Side-chain replacements in a minibinder against antibiotic biosynthesis monooxygenase

The target was an antibiotic biosynthesis monooxygenase from Actinomycetes.

Target sequence: MFAVTRLRVPEDDVPAFTAAVDALLAALAARPGHRGGDVGRCVDDPALWALVTRWDGVGAYRRALSAAEVKIAGAPVWVHALDEPGVYDPI

Starting binder sequence: SKLREFDFEKAKNLKEAIKLFQEAYREYLKASEEDDEDDEENLEEFAEFLANLVKKQKNPETKKKAKALIRQFFKDDPELYNKFKEALR

Structure prediction before any mutation:
Amino acid sequence: MFAVTRLRVPEDDVPAFTAAVDALLAALAARPGHRGGDVGRCVDDPALWALVTRWDGVGAYRRALSAAEVKIAGAPVWVHALDEPGVYDPI
Amino acid sequence: SKLREFDFEKAKNLKEAIKLFQEAYREYLKASEEDDEDDEENLEEFAEFLANLVKKQKNPETKKKAKALIRQFFKDDPELYNKFKEALR
Repeated sequence: MFAVTRLRVPEDDVPAFTAAVDALLAALAARPGHRGGDVGRCVDDPALWALVTRWDGVGAYRRALSAAEVKIAGAPVWVHALDEPGVYDPI
Repeated sequence: SKLREFDFEKAKNLKEAIKLFQEAYREYLKASEEDDEDDEENLEEFAEFLANLVKKQKNPETKKKAKALIRQFFKDDPELYNKFKEALR
């Protein structure tokens, strides 16, 4: 499965955001069932970003999100998150 | 619990609000590990802290961002999130 979190990040926050998302991706990569992750900036709207992670299953993803180190590292990222469903089963 | 001693006036911008949130979450985890019998009280105290963090923000954008953090942070904890929403009213 893969998870997508879209985020809207003001330009002034970008340096702090990119440092924070690097730390979050590292914390997630240490979790069981992690298969990869990437963060990207929208070409057509520079304030819009996407965080994409891949997992063995929804359970692995949910357990990773529950880990204290992930929750702490995620705080400076999640402040920018859009309120959208983000858990996807690949076809 | 040290959660009631937090000074929200130190959280004047988004960066300081995030830092205060992270410090409070560490105290919540510590309290929950040290005293399993008071888990409901610790949960309610943290929910009240989260509500106060939002209510005390003077900047509307910082308030909105704090709400986004709390929503994302507790997607997997509906009891805590519901307690937060009740305290926010």

All structures and binding outcomes described here were predicted by computation, and none was measured.

The first variant changed binder glutamine 22 to asparagine, leucine 29 to lysine and leucine 69 to valine. Gln22 had hydrogen-bonded to the backbone of target Ile72 and touched Ala75, Leu29 had grazed target Ala68, and Leu69 had rested on target Ala75 and Val79. The variant ranked far lower than the starting design, and no reliable complex was predicted. The shorter side chains at 22 and 69 may have fallen short of their partners.

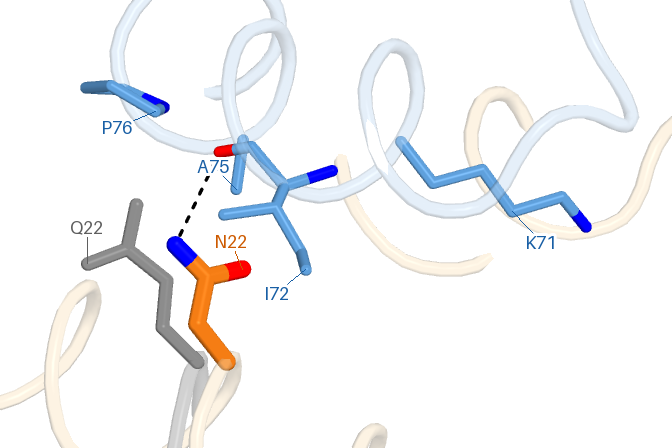
Glutamine 22 to asparagine near target Ile72 and Ala75, with the old side chain gray, the new one orange and target residues blue. Dashes in these pictures mark polar contacts in a single prediction; the text follows the consensus of the predictions, so the two can differ.

Arginine 26 to isoleucine altered a residue of the binder's first helix that lay against target Ile72. This was predicted to be strongly deleterious. The binder could no longer be placed with confidence, and the original contact offered little explanation, since isoleucine can also make nonpolar contacts.

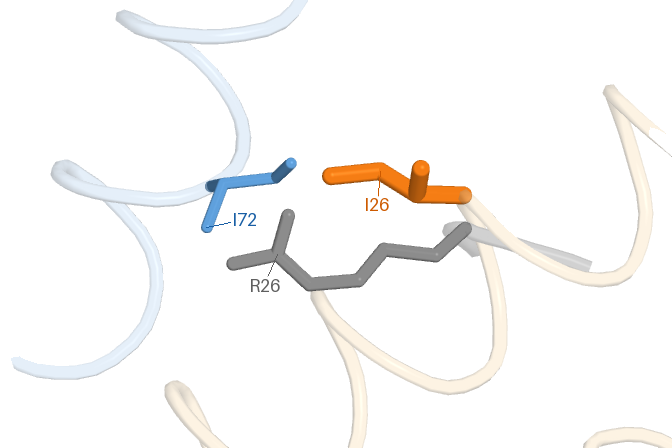
Arginine 26 to isoleucine beside target Ile72, overlaid on the earlier pose.

Leucine 29 to glutamine was combined with lysine 65 to glutamate and phenylalanine 73 to tyrosine. Leu29 was peripheral, but Lys65 had touched target Val79 and hydrogen-bonded to His80 and the Arg8 backbone, while Phe73 had met target Lys71 through packing and a backbone hydrogen bond. The combination was far inferior by the score and gave no dependable pose. Glutamate cannot donate hydrogen bonds as lysine does, which may have contributed.

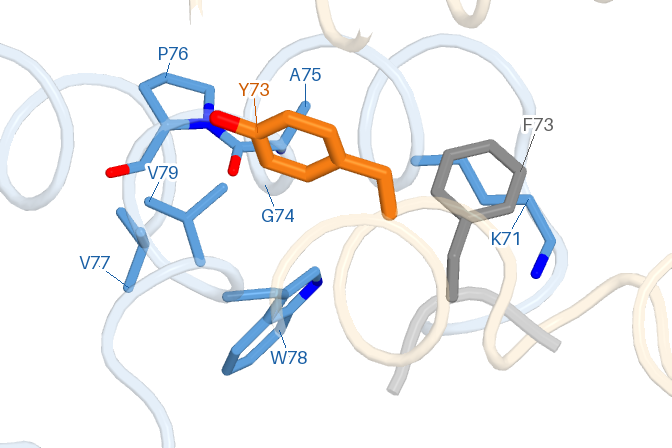
Phenylalanine 73 to tyrosine near target Lys71, Ala75 and Trp78, overlaid on the earlier pose.

Another variant carried glutamate 45 to lysine and valine 54 to isoleucine, both in the second helix without lasting target contacts, and aspartate 76 to serine. Asp76, in a binder loop, had formed a hydrogen bond with target Ser66 and a salt bridge with Lys71. These replacements were expected to reduce affinity. Ser76 kept the hydrogen bond and touched target Arg62 and Leu65, but the salt bridge disappeared, as did the bond from binder Lys65 to target Arg8. Removing a negative charge from this basic patch was a plausible cause.

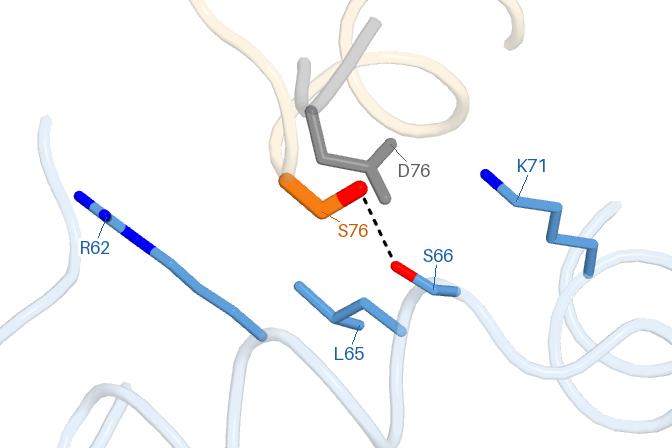
Aspartate 76 to serine among target Arg62, Leu65, Ser66 and Lys71.

Isoleucine 18 to serine replaced a first-helix side chain that covered target Ala75, Pro76 and Val79. It was predicted to destabilize the complex severely, and no convincing pose emerged. A small, polar serine probably left this hydrophobic surface uncovered.

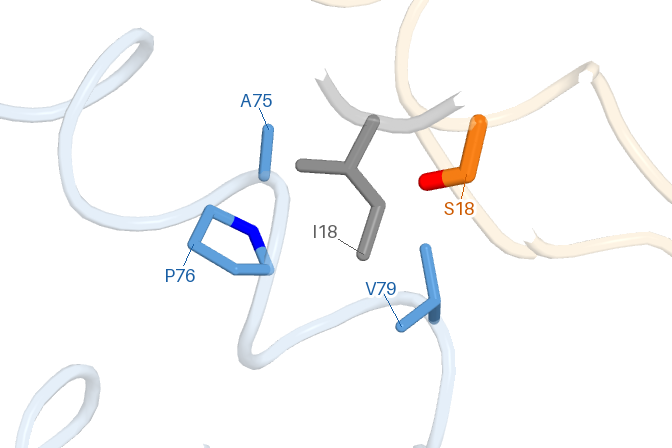
Isoleucine 18 to serine facing target Ala75, Pro76 and Val79.

Aspartate 38 to serine, in a loop without steady target contact, accompanied glutamine 72 to methionine and phenylalanine 73 to histidine in the third helix. Gln72 had lain on target Trp78 and Ala81, and Phe73 on Lys71. The variant ranked far higher and replaced the starting sequence as the working design. Met72 kept the same partners, presumably suiting them better as a nonpolar residue. His73 added a hydrogen bond to the Lys71 backbone and reached Ala75 and Trp78. Binder Ala68 also settled against target Val79, and Phe74 against Lys71. The gain could not be assigned to any single replacement.

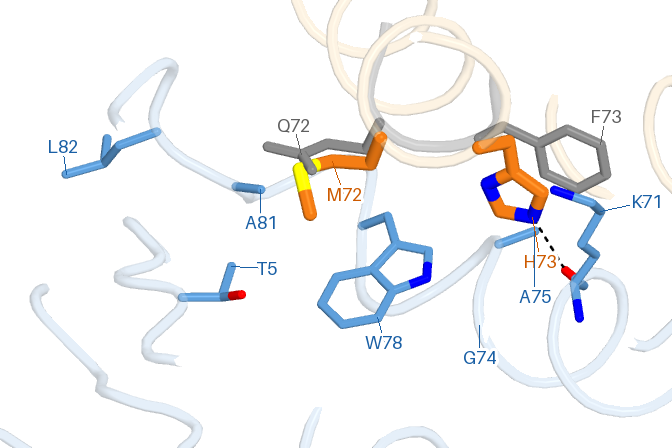
Glutamine 72 to methionine and phenylalanine 73 to histidine near target Lys71, Ala75, Trp78 and Ala81.

On this background, leucine 14 to phenylalanine, alanine 68 to lysine and aspartate 76 to glutamate were introduced. Binder Leu14 and Ala68 had both touched target Val79, and Asp76 was by then paired with target Arg62. The set was predicted to be highly deleterious, leaving the binding mode unresolved. Two larger side chains may have crowded Val79.

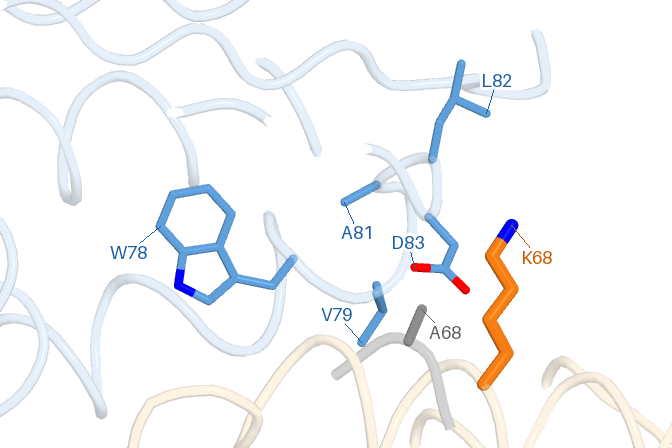
Alanine 68 to lysine near target Trp78, Val79 and Asp83.

Arginine 26 to tyrosine, alanine 68 to glycine and leucine 69 to tyrosine affected binder contacts with target Ile72, with Val79, and with Ala75 and Val79, respectively. This variant ranked much lower than the working design and lacked a credible pose. Glycine tends to weaken helices, and tyrosine may have been too large for the space at 69.

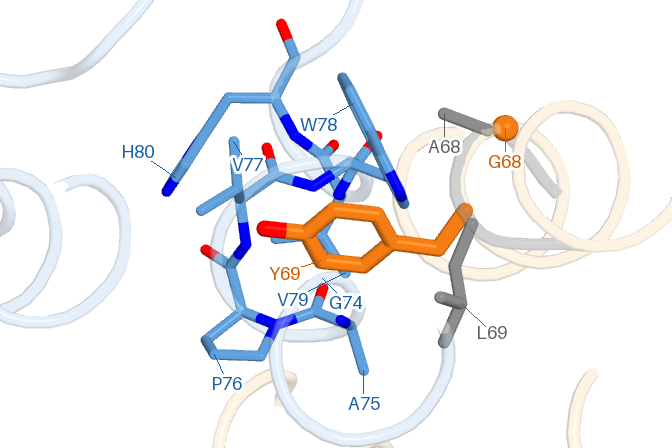
Alanine 68 to glycine and leucine 69 to tyrosine near target Ala75 and Val79, overlaid on the earlier pose.

Arginine 26 to tyrosine was also tested with leucine 69 to arginine and arginine 71 to glutamine. Arg26 and Leu69 had the contacts just described, while binder Arg71 had formed a salt bridge with target Asp83 and a hydrogen bond to the Ala81 backbone. A large reduction in affinity was expected, and the binder's placement was uncertain. The variant put a charge into a nonpolar contact and removed one from an ion pair, either of which could have been costly.

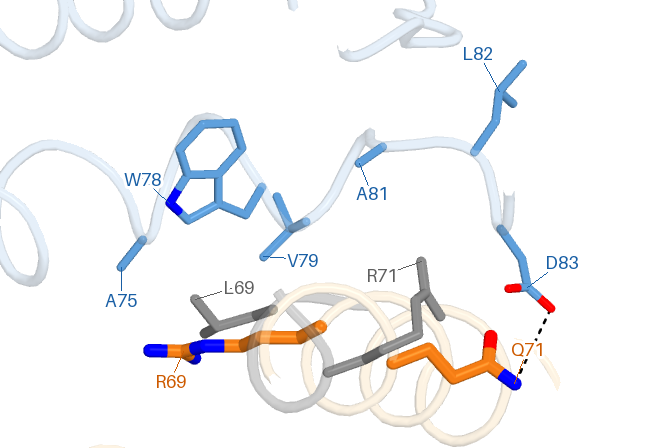
Leucine 69 to arginine and arginine 71 to glutamine near target Ala75, Val79 and Asp83.

Alanine 47 to leucine involved a second-helix position with no persistent target contact. The replacement was predicted to be beneficial and was carried into the working design. Leu47 likewise stayed clear of the target, yet binder Lys75 and Asp76 came to rest on target Leu65, with Asp76 also against Ser66. His73 gave up its added hydrogen bond and its contacts with Ala75 and Trp78. The effect was presumably indirect, perhaps through altered packing within the binder.

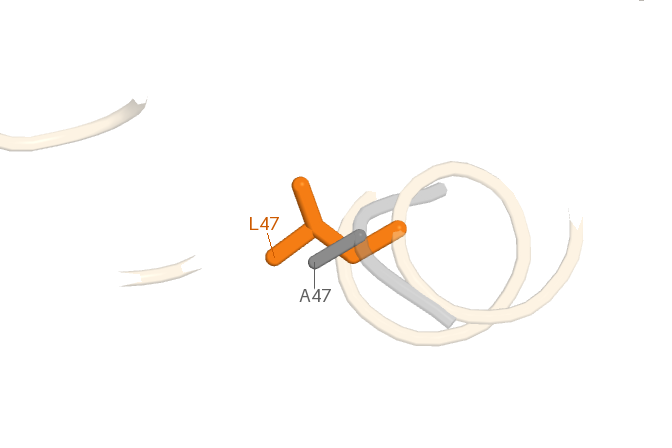
Alanine 47 to leucine, with no target residue near enough to be drawn.

Alanine 68 to glutamate changed only the small binder residue lying against target Val79. By the score it was far inferior, and no trustworthy complex was obtained. A larger, charged group probably fitted poorly against valine, and nearby target Asp83 may have repelled it.

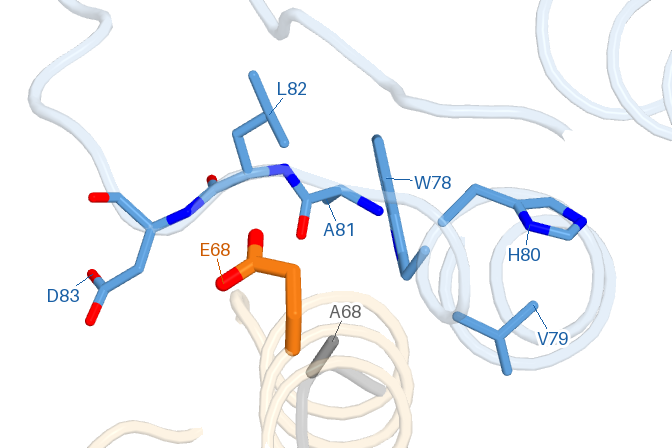
Alanine 68 to glutamate near target Val79 and Asp83, overlaid on the earlier pose.

Arginine 26 to isoleucine, at the contact with target Ile72, returned alongside phenylalanine 49 to valine and glutamine 57 to isoleucine, neither of which steadily touched the target. The variant was predicted to be neutral and was not retained. Ile26 preserved the Ile72 contact, and binder Leu69 additionally reached target Trp78. The earlier cost of this replacement therefore seemed to depend on the surrounding sequence.

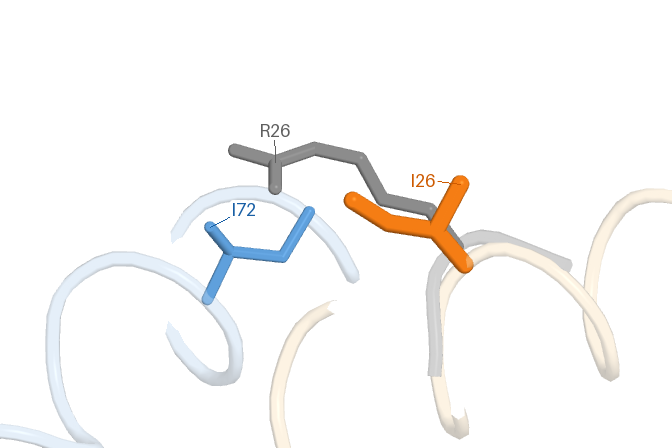
Arginine 26 to isoleucine next to target Ile72.

Leucine 29 to serine, arginine 71 to glutamate and methionine 72 to phenylalanine were made together. Leu29 had only brushed target Ala68, Arg71 had bonded to Ala81 and Asp83, and Met72 had covered Trp78 and Ala81. The model predicted a marked destabilization of the complex. Ser29 and Phe72 kept their predecessors' contacts, but Glu71 lost hold of the target. Binder Ala68 left target Val79 and the loop at 75 and 76 left Leu65, although Leu69 and His73 made new contacts. Charge reversal opposite Asp83 was the likeliest cause, though it was not tested alone.

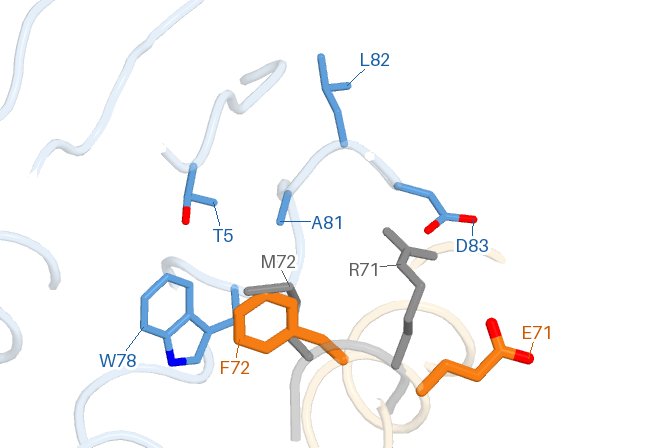
Arginine 71 to glutamate and methionine 72 to phenylalanine near target Trp78, Ala81 and Asp83.

Methionine 72 to glutamine and histidine 73 to phenylalanine restored the starting residues facing target Trp78, Ala81 and Lys71, while lysine 75 to leucine changed a contact with target Leu65. This variant ranked lower. All three positions kept their partners, and binder Leu69 and Asp76 even gained contacts, so the contacts did not explain the decline. It was nonetheless consistent with a contribution from Met72 or His73.

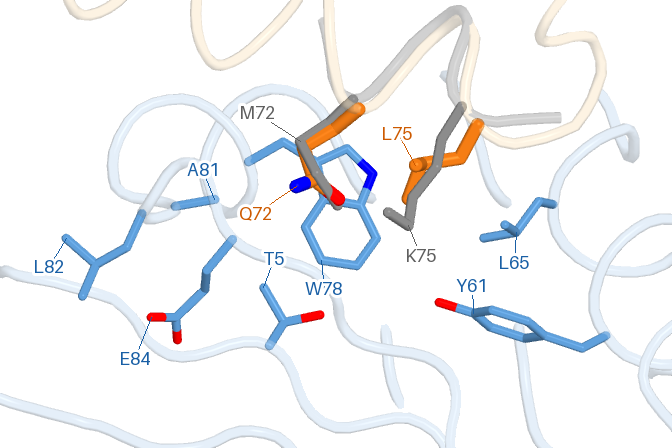
Methionine 72 to glutamine and lysine 75 to leucine near target Leu65, Trp78 and Ala81.

Leucine 69 to isoleucine changed the shape, but not the size, of the side chain on target Ala75 and Val79. It was expected to reduce affinity. Ile69 kept both partners, but binder Gln22 lost target Ala75, Met72 lost Ala81, and Lys65 lost its hydrogen bond to His80. Branching closer to the backbone may have shifted how the helices sat on the target.

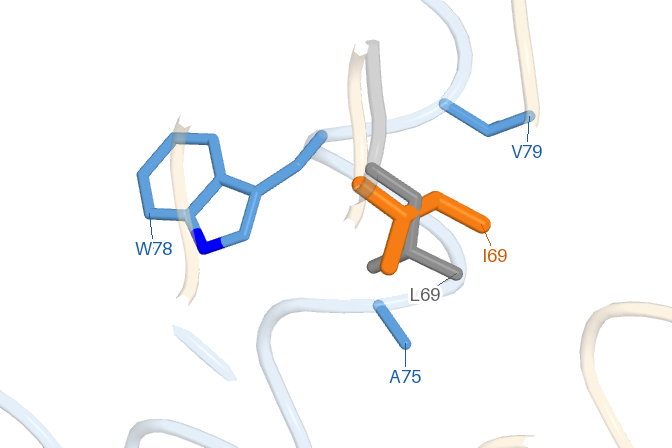
Leucine 69 to isoleucine beside target Ala75, Trp78 and Val79.

Isoleucine 18 to valine, phenylalanine 21 to methionine and leucine 69 to histidine altered residues that converged on target Ala75, with Ile18 and Leu69 also meeting Val79. The prediction was strongly deleterious, with no well-defined bound arrangement. Smaller side chains and a polar ring probably disrupted this hydrophobic cluster.

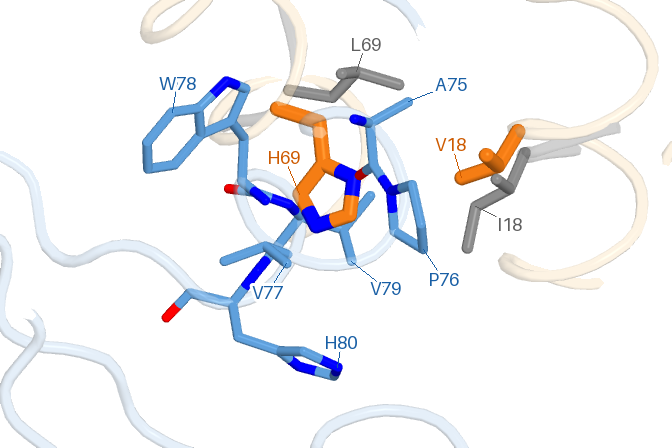
Isoleucine 18 to valine and leucine 69 to histidine near target Ala75, Pro76 and Val79, overlaid on the earlier pose.

Arginine 26 to tyrosine, leucine 69 to tryptophan and arginine 71 to methionine replaced the binder's partners for target Ile72, for Ala75 and Val79, and for Ala81 and Asp83. The variant ranked far lower and could not be positioned reliably. Methionine cannot form a salt bridge, and tryptophan may have overfilled the leucine's site.

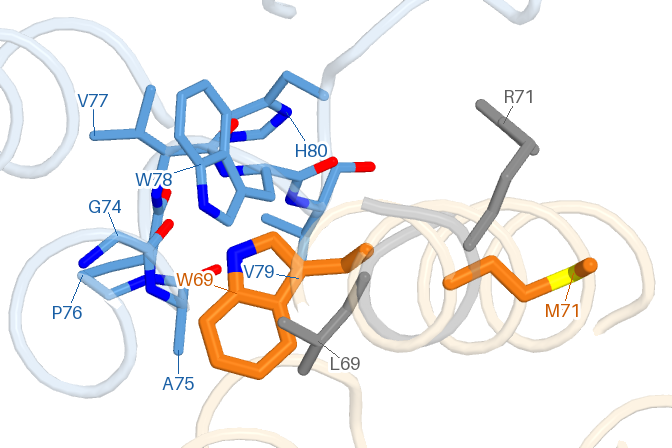
Leucine 69 to tryptophan and arginine 71 to methionine near target Ala75, Trp78 and Val79, overlaid on the earlier pose.

Leucine 69 to tryptophan was also joined with methionine 72 to phenylalanine and lysine 75 to phenylalanine. The old residues had touched target Ala75 and Val79, Trp78 and Ala81, and Leu65, respectively. This combination was greatly inferior by the score, and its pose remained in doubt. The added aromatic bulk may have prevented close approach to the target.

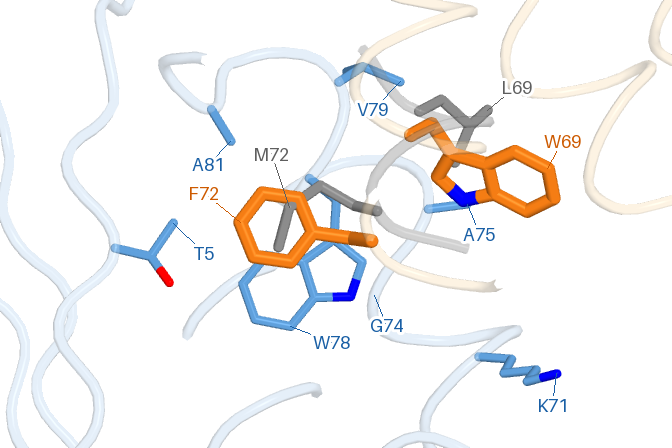
Leucine 69 to tryptophan and methionine 72 to phenylalanine near target Ala75, Trp78, Val79 and Ala81.

The best design overall thus carried aspartate 38 to serine, alanine 47 to leucine, glutamine 72 to methionine and phenylalanine 73 to histidine. It ranked far higher than the starting design, and its interface was predicted with confidence.

Final binder sequence: SKLREFDFEKAKNLKEAIKLFQEAYREYLKASEEDDESDEENLEEFLEFLANLVKKQKNPETKKKAKALIRMHFKDDPELYNKFKEALR

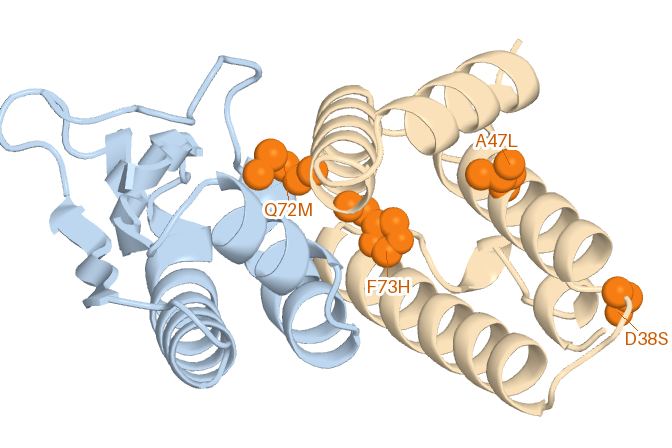
The final complex, with the target pale blue, the binder pale orange and side chains that differ from the start as orange spheres.

The predictions favored a closely fitted nonpolar cover for target Ala75, Pro76 and Val79, supplied by binder Leu14, Ile18, Phe21, Ala68 and Leu69. Single replacements supported a sizeable hydrophobic residue at 18, a small uncharged one at 68 and leucine over isoleucine at 69. Binder Gln22, Tyr25 and position 26 covered target Ile72, with either arginine or isoleucine tolerated at 26 in the improved background. Met72 against target Trp78 and Ala81 and His73 against Lys71 were favored as a group with Ser38, and leucine at 47 was favored without touching the target.

Around this center, the predictions favored a positive binder residue at 71 for target Asp83, a hydrogen-bond donor at 65 for His80, and aspartate at 76 near target Lys71 and Arg62, although these preferences rested on combined replacements. They argued against polar, charged or oversized side chains in the hydrophobic center, and against removing or reversing the charges at its edge.